# A minibinder against a Winogradskyella lipocalin

A tyrosine on one of the target's strands stands at the center of this site, with hydrophobic side chains nearby and acidic residues around them. The target is a lipocalin family protein from Winogradskyella sp., and the binder is a helical miniprotein of 89 residues. Every structure and binding outcome here comes from computation, not measurement.

Target: MKRLIIMLAAVCISQVYYSCSKDENQENIGVLLIGEWQPRQFVYNCEGIGENTVETGTFCDQDRLIFLANGTFSSISYDNEDNCSTSQSFSGNWAVAENDLFLVVDEDPSVAQIFRANSQILRLGDLLTDNPCDTNFDSQEPSFYYYEYQRVED

Starting binder: SEEKAKRVVKALLDFMSPDERRQVEELVKRTGSSPRSILRAILRVLQSSASSSSSLKARKRRRFGNFPNFSAFREAHPELFKDLLEFLQ

Predicted structure:
């Protein structure tokens, strides 16, 4: 009886100690995503041009991307061509594993890559799977694109 | 489990066209061949194919509006689709 209780306590302590001693809890990109974000830039790099292209002219001030701690997200995007008077929205679930952002809307999953996340900036995008850039005759693969968001402060 | 992930990956690849499988192979060369890396590559190819547009202007406008339709896969493999969603969590 006493030896079994001591063994169970040692197992519980080891599991708690093992969890506390893992520094993996300090790398928490998911916690950095929690909050409200406003898009500011669309950025891409087509292989062979050397520098990133930065575009700023397609975002409305009301555009929002929101990640909640309960695992839900919402996104609303306004059309700047009609004075930001119509919108498109999505909502669903989110999760982060390493640098991947997984989203689920109406049971359909998708993935985005997190290029950067800190207290002020979020860069979400992907590696290009085709050559959407009309940059040369040899159809070079562009390397990536992302949206850069700025955190909305209270 | 890894065995569940491999079964999900295999079933997804069987639903894909030869061109889509080729795109997955190219991504895996860049990102790795673990079951998670292959699944990530599959999702990226499927969401790119659902767009029908390859221009960067079209991608710029579509931010979060390009979710692949899994209804046929879900109907054919409901338990594997449940495993897919659990694996992503």
């Amino acid at each position: 009886m006493k030896r079994l209780i001591i063994m169970l306590a040692a197992v519980c302590i080891s599991q708690v100690y093992y969890s506390c001693s893992k520094d993996e809890n300090q790398e928490n990109i998911g916690v950095l995503l929690i909050g409200e974000w406003q898009p500011r830039q669309f950025v891409y790099n087509c292989e062979g041009i050397g520098e990133n292209t930065v575009e700023t002219g397609t975002f409305c001030d009301q555009d929002r991307l929101i990640f909640l701690a309960n695992g839900t997200f919402s996104s609303i995007s306004y059309d700047n061509e009609d004075n930001c008077s119509t919108s498109q929205s999505f909502s669903g679930n989110w999760a982060v594993a390493e640098n991947d952002l997984f989203l689920v809307v109406d049971e359909d999953p998708s993935v985005a890559q997190i290029f950067r996340a800190n207290s002020q900036i979020l860069r979400l995008g992907d590696l290009l799977t085709d050559n959407p850039c009309d940059t040369n005759f040899d159809s070079q693969e562009p390397s990536f694109y992302y949206y850069e968001y700025q955190r909305v402060e209270d | 489990s890894e065995e569940k992930a491999k079964r999900v990956v295999k079933a997804l690849l069987d639903f894909m066209s030869p061109d889509e499988r080729r795109q997955v192979e190219e991504l895996v060369k860049r990102t790795g061949s673990s079951p998670r890396s292959i699944l990530r590559a599959i999702l990226r190819v499927l969401q790119s194919s659902a767009s029908s547009s390859s221009s960067l202007k079209a991608r710029k406008r579509r931010r979060f509006g390009n979710f692949p339709n899994f209804s046929a896969f879900r109907e054919a493999h409901p338990e594997l689709f449940k495993d897919l969603l659990e694996f992503l969590q």

Mutations always refer to the binder. Each variant is built on the running best and compared with it.

## The central loop and outlying positions

F64M+F70H changes two binder phenylalanines: F64 rests on target L65, L103 and L124, while F70 lies against target D108 and P109, hydrogen-bonding to D108 through its backbone. The pair is predicted to strongly disfavor binding. No reliable pose emerges. Lost hydrophobic packing is a plausible cause, but neither mutation can be singled out.

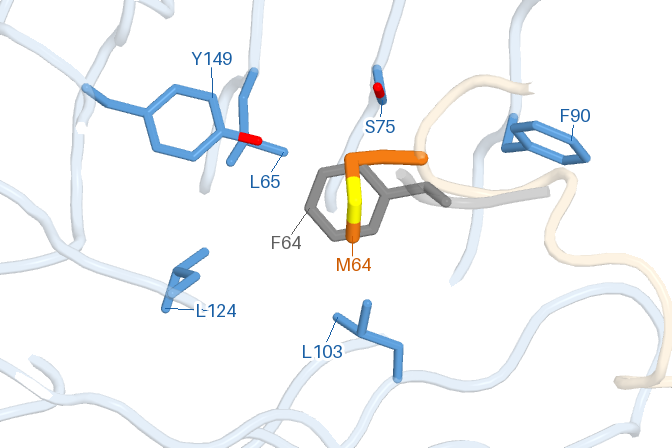
F64M overlaid on the earlier pose near target L65, L103 and L124, with the old side chain gray, the new one orange and target residues blue. The close-ups each come from a single predicted structure, whose polar contacts are dashed; the discussion ignores those that don't recur across predictions.

S34T alters a loop serine with no steady target contact. Following this mutation, predicted binding is essentially unaltered. The threonine also stays clear of the target, which probably explains the tolerance.

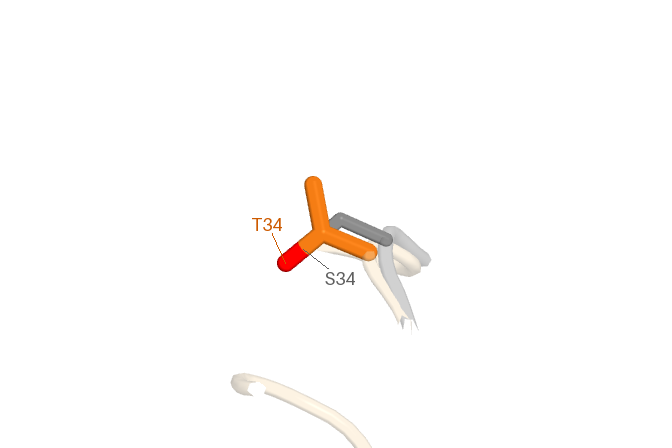
S34T, with no target residue close enough to draw.

L88V shortens a helix 6 leucine that touches target F102 and P109. The target is expected to find this variant an unchanged partner. Valine keeps only F102, but binder L84 picks up P109, perhaps compensating. The starting design remains the running best.

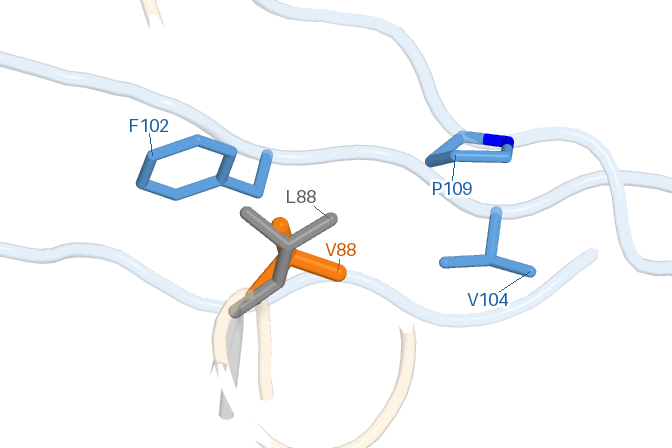
L88V beside target F102, V104 and P109.

F64P replaces the ring lying on target L65, L103 and L124. The mutation pushes predicted binding downward. Proline only grazes these residues, suggesting that the patch needs a larger hydrophobic side chain; it may also constrain the loop.

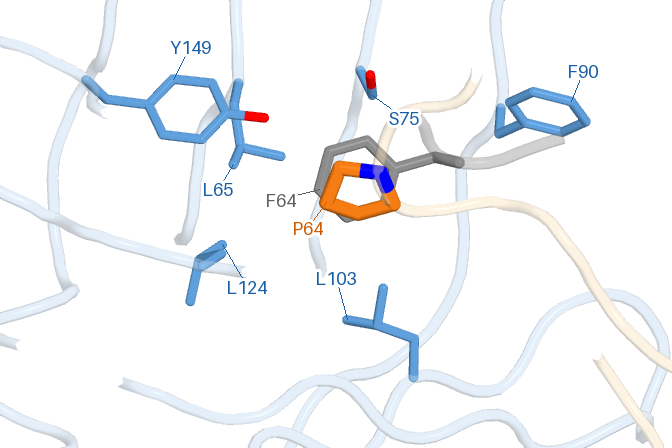
F64P near target L65, L103 and L124.

## Helices 3 and 4 and the adjoining loops

In K60S+N66H, binder K60 touches target F42, forms a salt bridge with E55 and hydrogen-bonds through its backbone to Y147, the central tyrosine; binder N66 brushes target S110. For modelled binding, the pair is neutral and is not kept. Serine retains only F42, and histidine still just brushes S110. The E55 salt bridge thus appears dispensable.

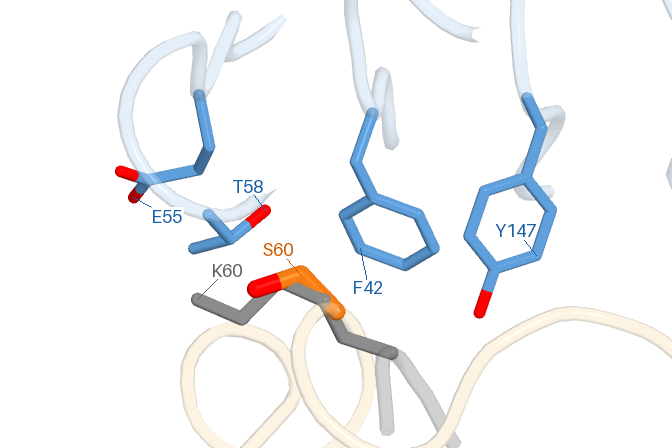
K60S with target F42, E55, T58 and Y147.

K60L+R61E+F67Y+L85I changes that lysine again, along with R61, which skims target Y147; F67, which lies on target L103, V105, D108 and S110; and L85, which meets target V104 and P109. The set is computed to disfavor binding heavily, and it yields no dependable pose. Adding a carboxylate near an acidic surface or a hydroxyl to a packed ring could be costly, but the causes cannot be separated.

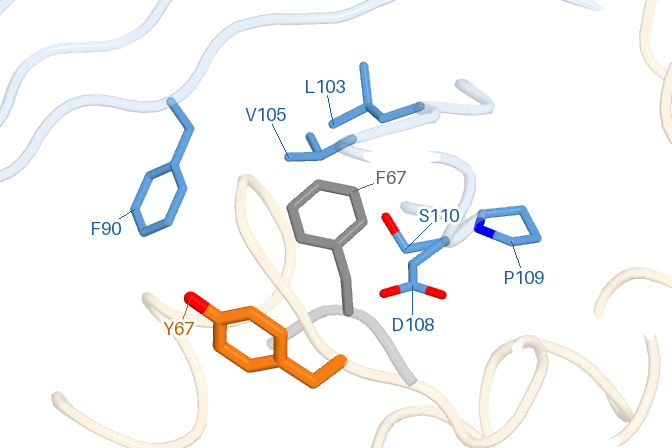
F67Y among target L103, V105, D108 and S110.

S37K lengthens a helix 3 serine that has no lasting target contact. With it, predicted binding is enhanced, and the variant becomes the running best. The lysine forms a salt bridge with target E98, so the gain likely comes from reaching a previously unused charge.

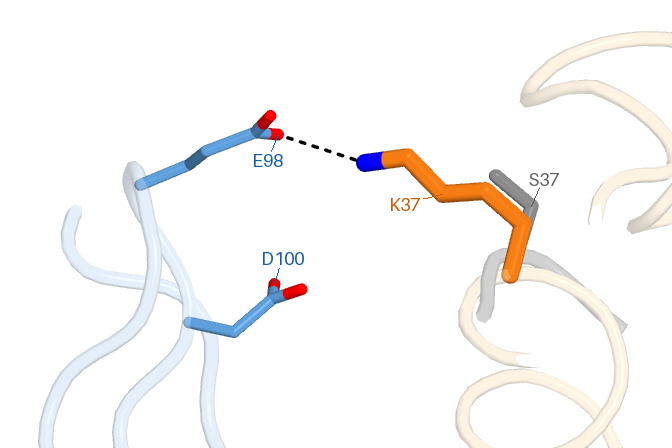
S37K near target E98 and D100.

In R59H+P68I, binder R59 lies on target L128 and Y145, pairs with D130 and makes a backbone hydrogen bond to Y147; binder P68 grazes target D108 and P109. The target is predicted to find this a looser partner. Histidine loses the salt bridge but keeps the rest, while isoleucine packs against target P109 and bonds to it backbone to backbone. Binder L43 and L56 lose some packing, though the contacts offer no clear explanation.

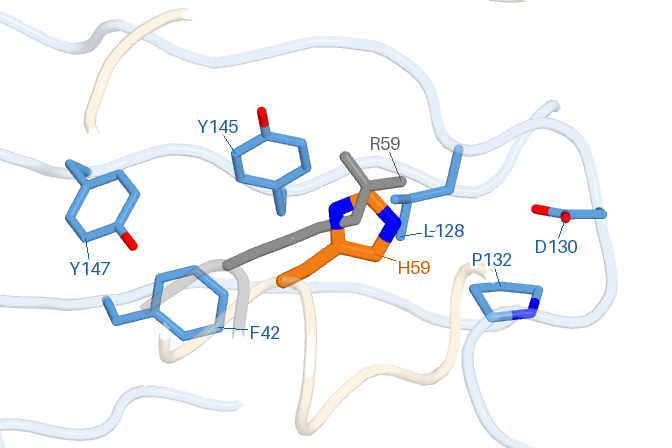
R59H near target L128, D130, Y145 and Y147.

S54N+R59I replaces the same arginine and a serine that skims target D130 and P132. The pair pushes modelled binding upward, and both mutations join K37 in the running best. Asparagine remains peripheral. Isoleucine keeps the contacts with target Y145 and Y147, gives up L128 and D130, and reaches F42. A branched hydrocarbon may suit these aromatics, although its effect is not isolated.

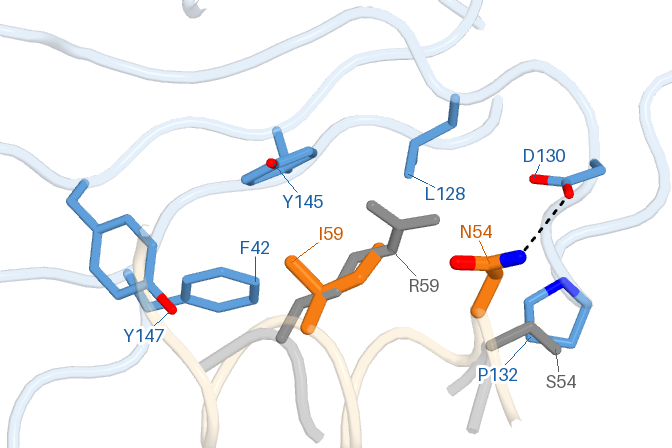
R59I and S54N near target F42, D130, P132, Y145 and Y147.

R36F+P68H changes two lightly engaged binder residues, R36 near target A97 and F102, and P68 near target D108, P109 and S110. For predicted binding, this is severely detrimental, with no trustworthy pose. Such slight contacts do not explain the loss. Both variants that replace P68 fare worse, hinting that proline shapes the loop, but each carries a second mutation.

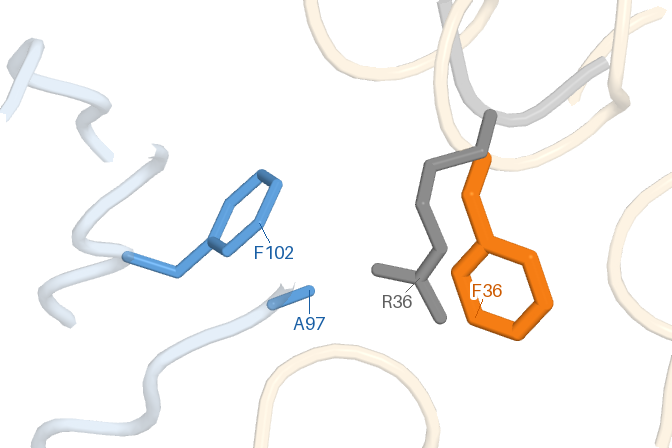
R36F beside target A97 and F102.

S55A+K60M alters a serine at the edge of target P132 and the lysine contacting target F42, E55 and Y147. The combination is predicted to disfavor binding sharply. Alanine still skims P132; methionine packs on F42, E55 and T58 and keeps the Y147 backbone bond. The E55 salt bridge goes, but it also goes in the neutral serine variant, so the size of the drop is unexplained.

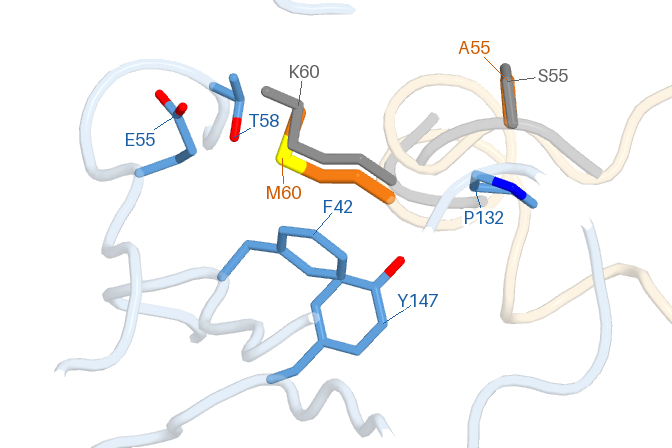
K60M and S55A near target F42, E55, T58, P132 and Y147.

In R44D+I59Q, binder R44 has a salt bridge with target D126, and binder I59 sits on target F42 and Y145. Following these mutations, computed binding is greatly reduced. Aspartate places a negative charge beside D126, while glutamine keeps isoleucine's contacts and adds a hydrogen bond to Y145. Repulsion is the likelier cause, though a polar residue among aromatics could contribute.

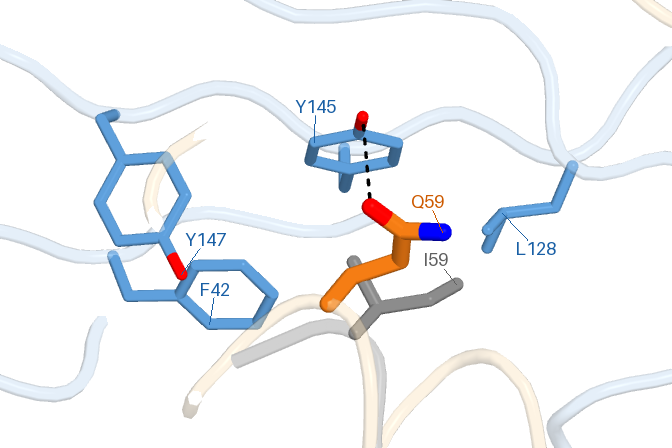
I59Q with target F42, L128, Y145 and Y147.

## The aromatic cluster and the surface around target P109

L43N+R63L changes a leucine lying on target F102, P109 and V111, and an arginine that rests on target F59, S77 and Y147 and pairs with target D63. The target is expected to find this a far looser partner. No convincing pose is found. Either making a hydrophobic contact polar or removing a charge partner could be responsible.

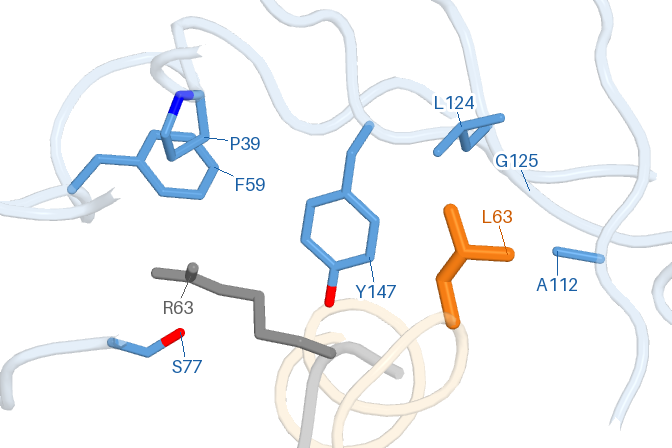
R63L overlaid on the earlier pose near target F59, S77 and Y147.

F70T removes the ring packed against target D108 and P109. This pushes predicted binding steeply downward. Threonine keeps the backbone bond to D108 and adds another hydrogen bond to it, but the packing disappears. In this background, the polar contact apparently cannot replace the ring.

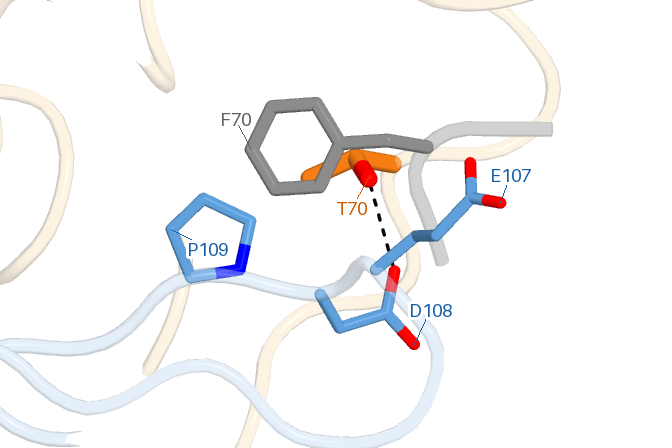
F70T beside target E107, D108 and P109.

R40E+L43T+F81L+L84Y spans helices 3 and 6. Binder R40 pairs with target D100 and touches V111, and binder L43 covers target F102, P109 and V111. Binder F81 rests on target E107 and P109, and binder L84 grazes P109. For modelled binding, the set is highly detrimental, leaving no credible pose. Repulsion from D100 and thinner hydrophobic packing are both possible reasons.

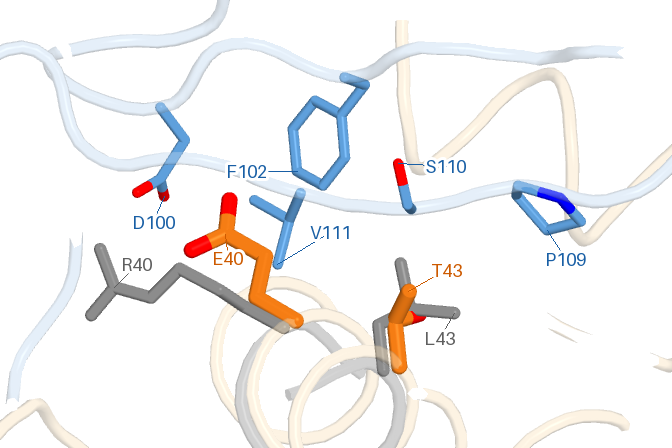
R40E and L43T overlaid on the earlier pose near target D100, F102, P109 and V111.

R40A+L56P+K60H+F70T replaces the arginine paired with target D100, a leucine on target F42, Y44, L128 and C133, the lysine contacting target F42, E55 and Y147, and the ring on target D108 and P109. Together these are predicted to favor binding, and all four enter the running best.

Histidine packs against target F42, T58, F59 and Y147 and hydrogen-bonds to T58 and Y147. Proline keeps the leucine's contacts except L128. Alanine meets target F102, while binder K37 gains a salt bridge to target D100 and a hydrogen bond to N99. Threonine only skims D108 and P109. Since F70T alone is so costly in the predictions, the other mutations presumably offset or alter its effect. The histidine's network is an appealing explanation, but no variant isolates it.

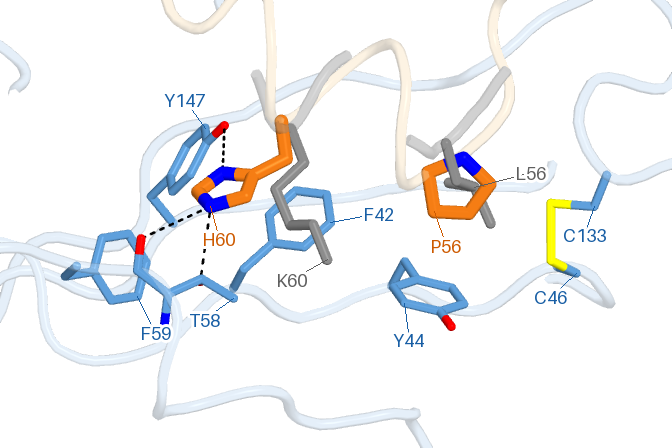
K60H and L56P among target F42, Y44, T58, F59, C133 and Y147.

## What the site asks of a binder

The best design overall carries S37K+R40A+S54N+L56P+R59I+K60H+F70T. It is predicted to bind far better than the start, with a confidently modelled interface.

Final binder: SEEKAKRVVKALLDFMSPDERRQVEELVKRTGSSPRKILAAILRVLQSSASSSNSPKAIHRRRFGNFPNTSAFREAHPELFKDLLEFLQ

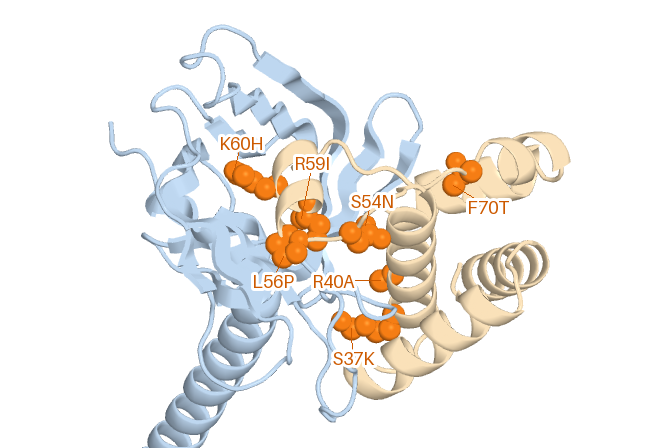
The final complex, with the target pale blue, the binder pale orange and side chains that differ from the start as orange spheres.

The predictions favor a large hydrophobic residue at binder position 64, against target L65, L103 and L124. The best design also keeps F67 beside target V105, and L43, F81 and L85 around target P109. Against the target's aromatic cluster of F42, Y44, Y145 and Y147, it places P56, I59 and a hydrogen-bonding H60, each supported only in combination.

The target's acidic residues appear to want positive partners. The clearest case is binder K37 reaching target E98, while the retained R44, R63 and R74 pair with target D126, D63 and D108, respectively. Binder positions 34 and 88 tolerate the conservative changes tried.

The predictions argue against proline at binder position 64 and against F70T on its own. More tentatively, they discourage acidic residues at 40 or 44, polar residues at 43, and replacing P68.